# Mutations in a nanobody against superoxide dismutase

This site on superoxide dismutase mixes aromatic rings, leucines and prolines with acidic and basic side chains across helices and loops. A binder must cover nonpolar surface while leaving charged groups either paired or in water. All structures and binding outcomes here are computational predictions, and none comes from an assay.

Target sequence: MILELPALPFDSHQLEPYLSKAWVEDRYQGDHQRHLTALNRWTSGTGAATSSLEDVVSKAHGEVLEHAVEAWNLTLFWHCLLPRPTAPEGRLNEELTQKFGSFTGLREAMHGQVEDELEQGNRRPGWLWLLHSNRGMSLTISARGQRLDAASGRPLLVMDLGCGKSPVEQLWPLIHWDFVAQNLGDCH

Starting nanobody sequence: EVQLVESGGGLVQPGGSLRLSCAASGFTFSRATLSWVRQAPGKGLEWIGTIYANGYTLYNPSLKSLVTISRDNSKNTLYLQMNSLRAEDTATYYCAAFYPDFSGNPFGPHEYWGQGTTVTVSS

In silico complex, binder last:
């Protein structure tokens, strides 16, 4: 098997009470593993056993691309979480404040993005992104299996909107803002 | 080419101590999130702990009193110190690195694994 589950950077119960142990285990050992299993079957059938996940996301189409995108997003998502409260500081806080008015303003903007998707009839929104581009920070939502357009910006944070009924409220206390700040450091 | 090479495994008596090393190359080590994971014979993977780029360290609660994870960015090396070893600590020990690079080289979130080093605790 060429693709393996990434190491979780925490124990599966350590995200409680915001994400249950059962949900984390099902998402990681269930959903994430299923995407990798599908990709490994495809690579086995084509002889492409050494391809990286990044290469598949950049070049593939159809069902293979959808599995690769979901596995890629899940890998990043697990590292966006920390079972210890953090807050944005320095450049990150300055740029968030410039775009969203405040740290609380960012949270409200995230809620607004999710509400807009629900009002458009999207019952199962996939992923909420904080991105950075030459226009600064932005929020966008991608569907399950949807590759982000490279023109949208560089990822700073990804949030799984399928984590519960109130995904922004559930994930907010878990966001690893030091990791987000590190990602911003790659941007001009 | 990315490489993670674990070393320091071997035979140790119960109650003993051991320090494992993971030498890394081919990526910006100082920006990586680094983890130790082990697999006992016939069992699944068990997460030991993670050390983040800023030095914050998070441990498996059941192992926290027995292990210490550290990193030396000047040597591109991750360490696992284990104390008071018992037979149930017999396993293959792997290091893993998560290296997010959205600047385009290499692009995207990357996960790398070492080949593992075997620790046998036997009287």

Numbering is sequential along each chain, not by an antibody scheme. Each round makes one nanobody mutation in the parent, the best design so far, and only an improvement replaces the parent.

## Round 1: proline 106 to lysine

Pro106, in CDR3, has no steady target contact. Modelling lysine here suggests essentially unchanged binding. Lys106 rests against target Glu54 but forms no salt bridge, so the opposite charges apparently contribute little.

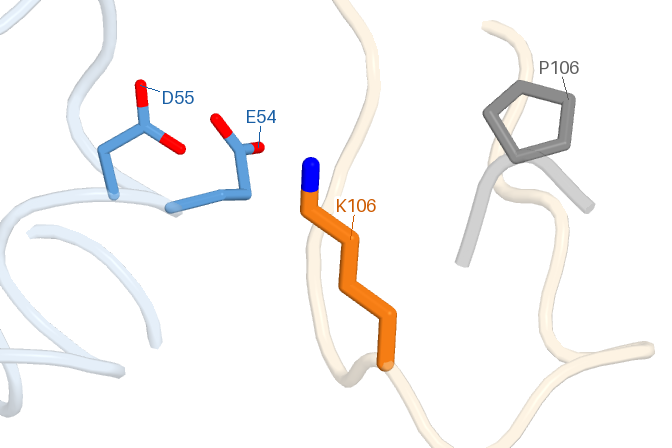
Proline 106 to lysine near target Glu54 and Asp55, with the parent overlaid on the new pose (old side chain gray, new orange, target blue). Each close-up shows one of several predicted models, with close polar atoms joined by dashes; the text counts only contacts that most of the models share.

## Round 2: leucine 58 to lysine

Leu58, in CDR2, lies against target Phe10 and Pro83. The predicted outcome of lysine is a large loss of binding. Lys58 only grazes target Gln14 and Pro83, probably because a charged chain is a poor cover for this nonpolar patch.

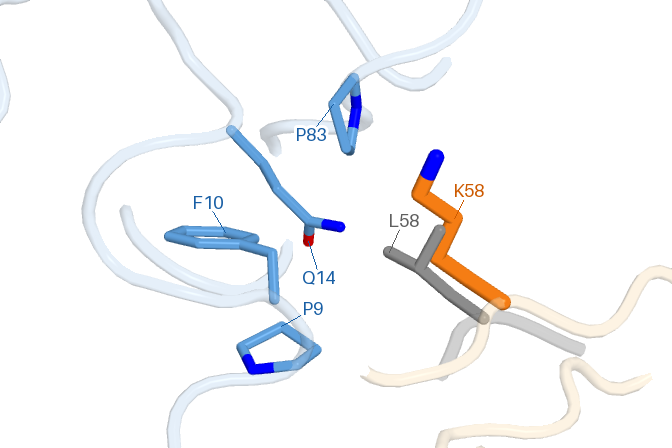
Leucine 58 to lysine, with target Pro9, Phe10, Gln14 and Pro83.

## Round 3: threonine 50 to tryptophan

Thr50, in CDR2, touches target Pro9. The computed effect of tryptophan on binding is strongly unfavorable. Trp50 adds target Ala7 and His79, while contacts shift elsewhere and binder Phe98 loses target Thr75. The large ring may crowd the interface despite touching more of it.

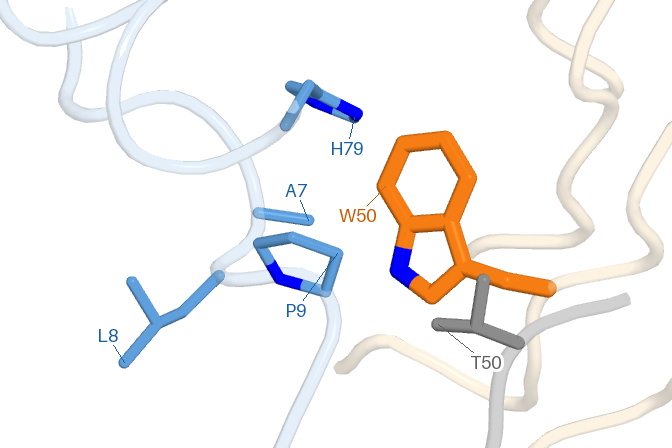
Threonine 50 to tryptophan, with target Ala7, Leu8, Pro9 and His79.

## Round 4: proline 109 to isoleucine

Pro109, in CDR3, contacts target Trp72 and Leu76. Introduced into the parent, isoleucine produces a predicted gain in binding and is carried forward. Ile109 sits against target Trp72 and Thr75, and binder Asn105 replaces binder His110 as hydrogen-bond partner to target Glu54. A branched nonpolar chain and a freer backbone may fit this helical surface better.

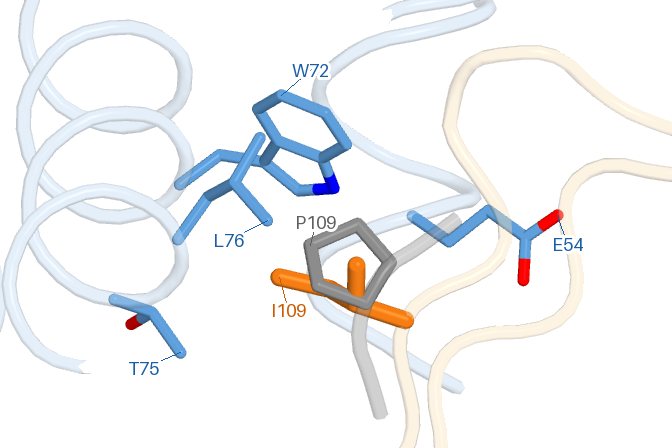
Proline 109 to isoleucine, with target Glu54, Trp72, Thr75 and Leu76.

## Round 5: tyrosine 56 to tryptophan

Tyr56, in CDR2, leans on target Leu82 and Arg84. With tryptophan, predicted affinity is essentially unaltered. Trp56 keeps both partners and reaches target Thr86, suggesting that tyrosine already covers the useful surface.

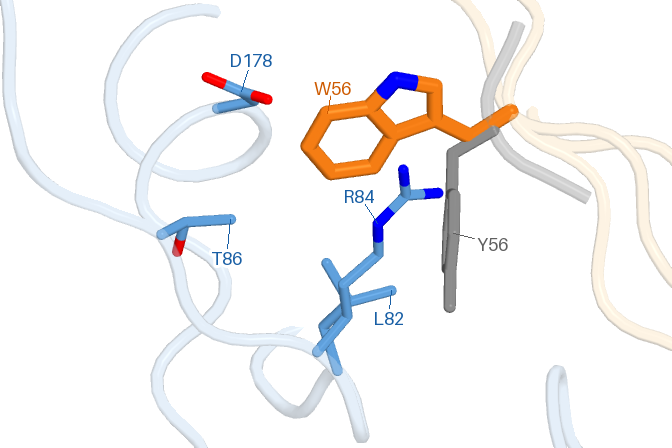
Tyrosine 56 to tryptophan, with target Leu82, Arg84, Thr86 and Asp178.

## Round 6: phenylalanine 107 to methionine

Phe107, in CDR3, nestles among target Val57, Trp72, Arg147 and Leu148, with a backbone hydrogen bond to that tryptophan. Methionine leaves modelled binding about as it is. Met107 keeps the bond and contacts target Glu54, Val57 and Trp72, so a flexible nonpolar chain seems an adequate substitute.

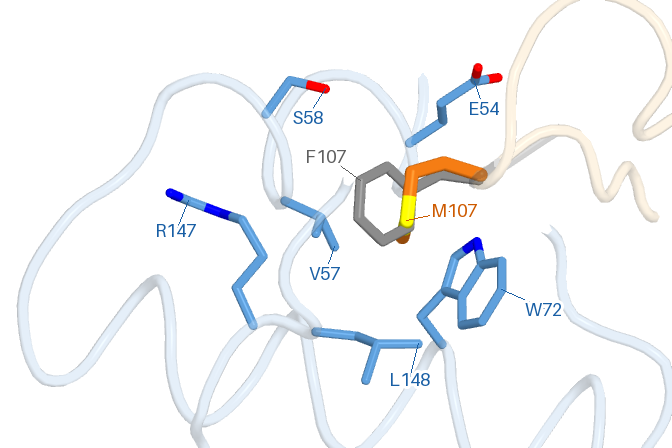
Phenylalanine 107 to methionine, with target Glu54, Val57, Trp72, Arg147 and Leu148.

## Round 7: phenylalanine 102 to leucine

Phe102, in CDR3, touches target Trp72, Leu76, Pro155, Asn183 and Asp186, with backbone hydrogen bonds to target Arg154 and Asp186. Modelling leucine suggests little change in binding. Leu102 retains those bonds and packing with target Pro155 and Asn183, so the ring's wider reach appears dispensable.

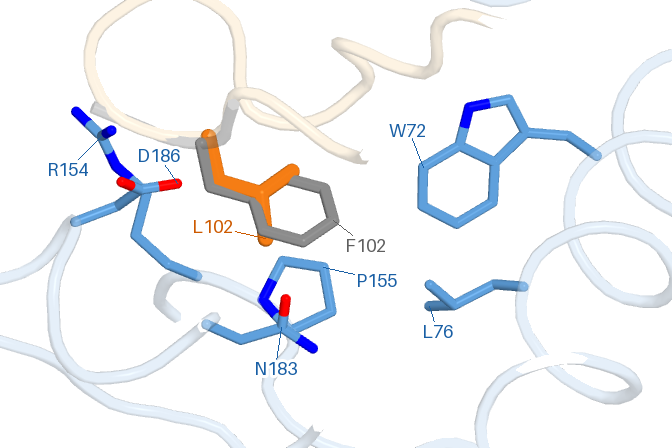
Phenylalanine 102 to leucine, with target Trp72, Arg154, Pro155, Asn183 and Asp186.

## Round 8: phenylalanine 98 to arginine

Phe98, in CDR3, fits against target Thr75, His79 and Phe179. For arginine, the predicted outcome is a large loss of binding. No reliable pose emerges, so its contacts cannot be described. The cost of burying a charge in this largely aromatic patch is a plausible cause.

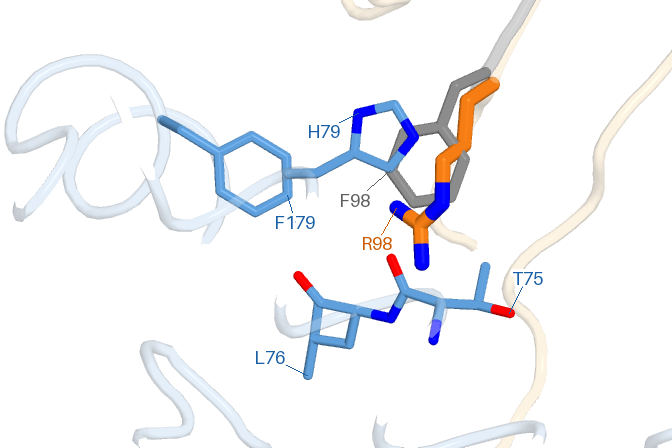
Phenylalanine 98 to arginine, with target Thr75, Leu76, His79 and Phe179.

## Round 9: phenylalanine 102 to arginine

The parent's Phe102 spans the surface around target Trp72, Leu76 and Pro155. The expected effect of arginine on binding is roughly null. Arg102 hydrogen-bonds to the backbone of target Pro155 but approaches the similarly charged target Arg154, and these effects may offset each other.

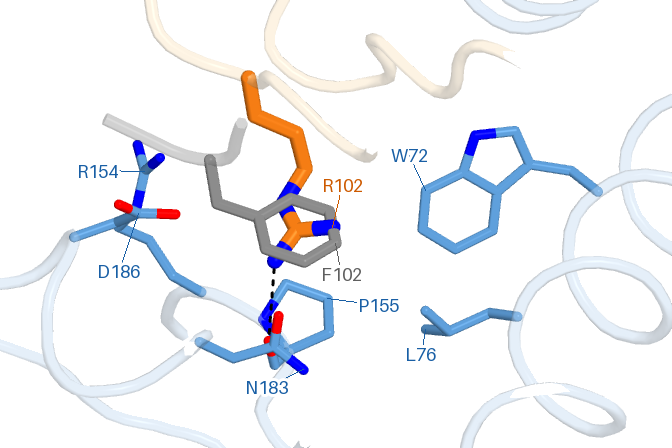
Phenylalanine 102 to arginine, with target Trp72, Leu76, Arg154 and Pro155.

## Round 10: asparagine 105 to arginine

Asn105, in CDR3, hydrogen-bonds to target Glu54. Placed in the parent, arginine produces almost no net change in predicted binding. Arg105 instead touches target Ala150 and bonds to its backbone, apparently an even trade.

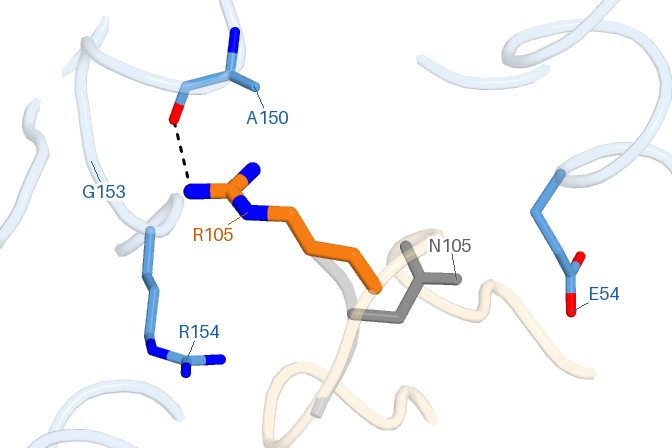
Asparagine 105 to arginine, with target Glu54, Ala150, Gly153 and Arg154.

## Round 11: serine 35 to threonine

Ser35, in CDR1, just brushes target Ala7. Computed affinity with threonine is about the same. Thr35 makes fuller contact with that alanine, but an extra methyl group probably buries too little surface to matter.

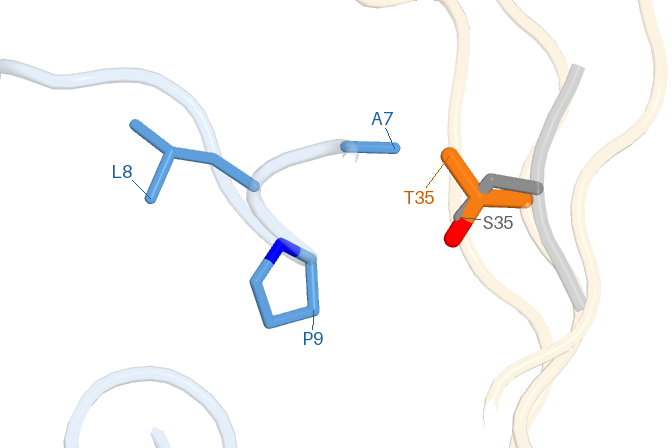
Serine 35 to threonine, with target Ala7, Leu8 and Pro9.

## Round 12: arginine 31 to tyrosine

Arg31, in CDR1, forms a salt bridge with target Asp186 and meets target Gln182 through packing and a backbone hydrogen bond. Tyrosine leaves predicted binding much as it is. Tyr31 preserves the interactions with target Gln182, suggesting that the lost salt bridge is not essential.

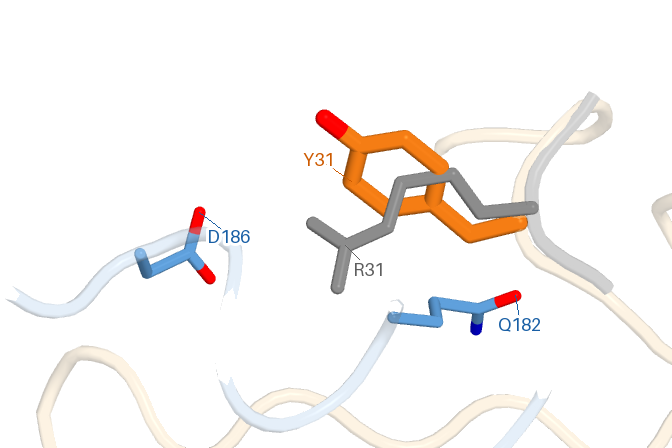
Arginine 31 to tyrosine, with target Gln182 and Asp186.

## Round 13: phenylalanine 102 to tyrosine

This mutation adds a hydroxyl to the CDR3 ring beside target Trp72, Leu76 and Pro155. Modelling suggests better binding, and tyrosine is carried forward. Tyr102 lies against target Trp72, Arg154 and Pro155 without the former backbone bonds. Binder Asp101 no longer sits close to the like charge of target Asp186, and binder Tyr56 gains a hydrogen bond to target Arg84. Arginine 102 also relieves that repulsion without benefit, so the gain may depend on relieving it without introducing another.

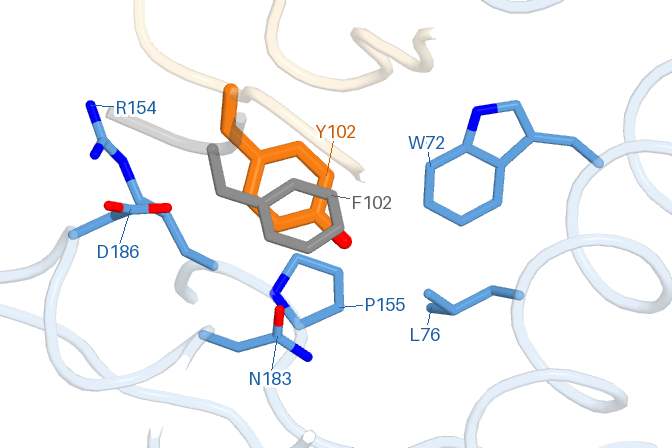
Phenylalanine 102 to tyrosine, with target Trp72, Arg154, Pro155 and Asp186.

## Round 14: phenylalanine 107 to aspartate

The parent's Phe107 now contacts target Glu54, Val57, Trp72, Arg147 and Leu148. The computed outcome of aspartate is a severe loss of binding. Asp107 holds no lasting contact, and the nanobody adopts a different pose. Unlike methionine, a short charged group presumably cannot fill this partly nonpolar site.

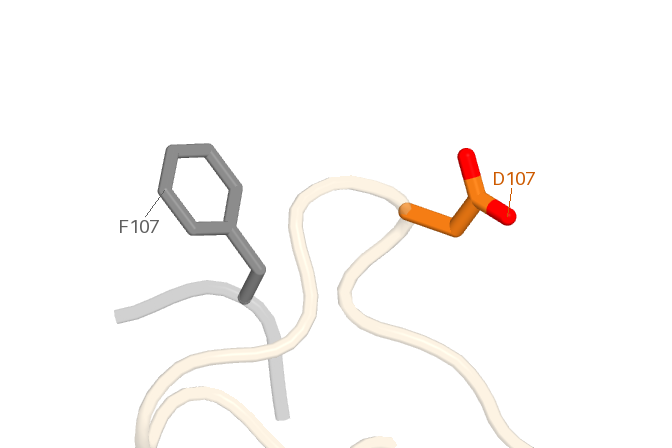
Phenylalanine 107 to aspartate, with the parent overlaid on the new pose and no target residue near enough to draw.

## Round 15: asparagine 105 to glycine

The parent's Asn105 now touches target Glu54 and hydrogen-bonds to target Ser58. The predicted effect of glycine on binding is negligible. Gly105 scarcely reaches target Arg154. Together with the arginine result, this suggests that the side chain here matters little.

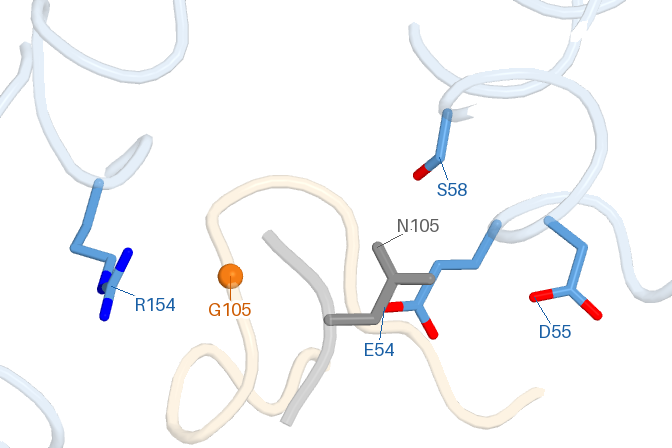
Asparagine 105 to glycine, with target Glu54, Asp55, Ser58 and Arg154.

## The final design and the target's preferences

The best design combines proline 109 to isoleucine with phenylalanine 102 to tyrosine. Its predicted binding is far better than that of the starting nanobody, and its interface is modelled with confidence.

Final sequence: EVQLVESGGGLVQPGGSLRLSCAASGFTFSRATLSWVRQAPGKGLEWIGTIYANGYTLYNPSLKSLVTISRDNSKNTLYLQMNSLRAEDTATYYCAAFYPDYSGNPFGIHEYWGQGTTVTVSS

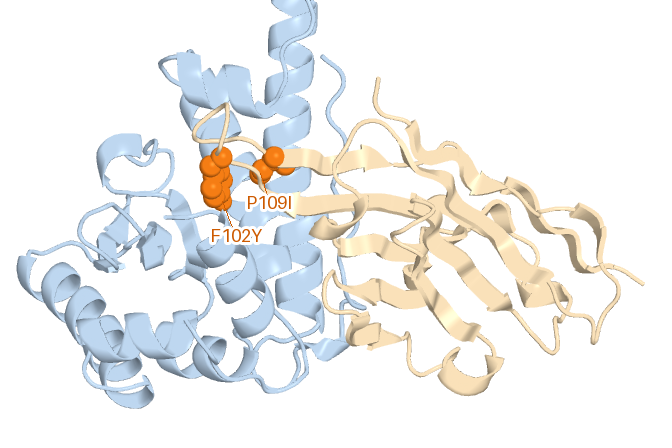
The final complex, with the target pale blue, the nanobody pale orange, and its Tyr102 and Ile109 side chains as orange spheres.

The predictions favor nonpolar anchors at binder positions 58, 98 and 107: leucine against target Phe10 and Pro83, phenylalanine against target His79 and Phe179, and phenylalanine or methionine against target Val57 and Trp72. Around that tryptophan, they also favor binder Ile109 and Tyr102. Binder positions 31, 35, 56, 105 and 106 tolerate the substitutions tried without clear benefit. The changes to avoid are a bulky ring in place of binder Thr50 and charged replacements at the anchors, as seen with Lys58, Arg98 and Asp107.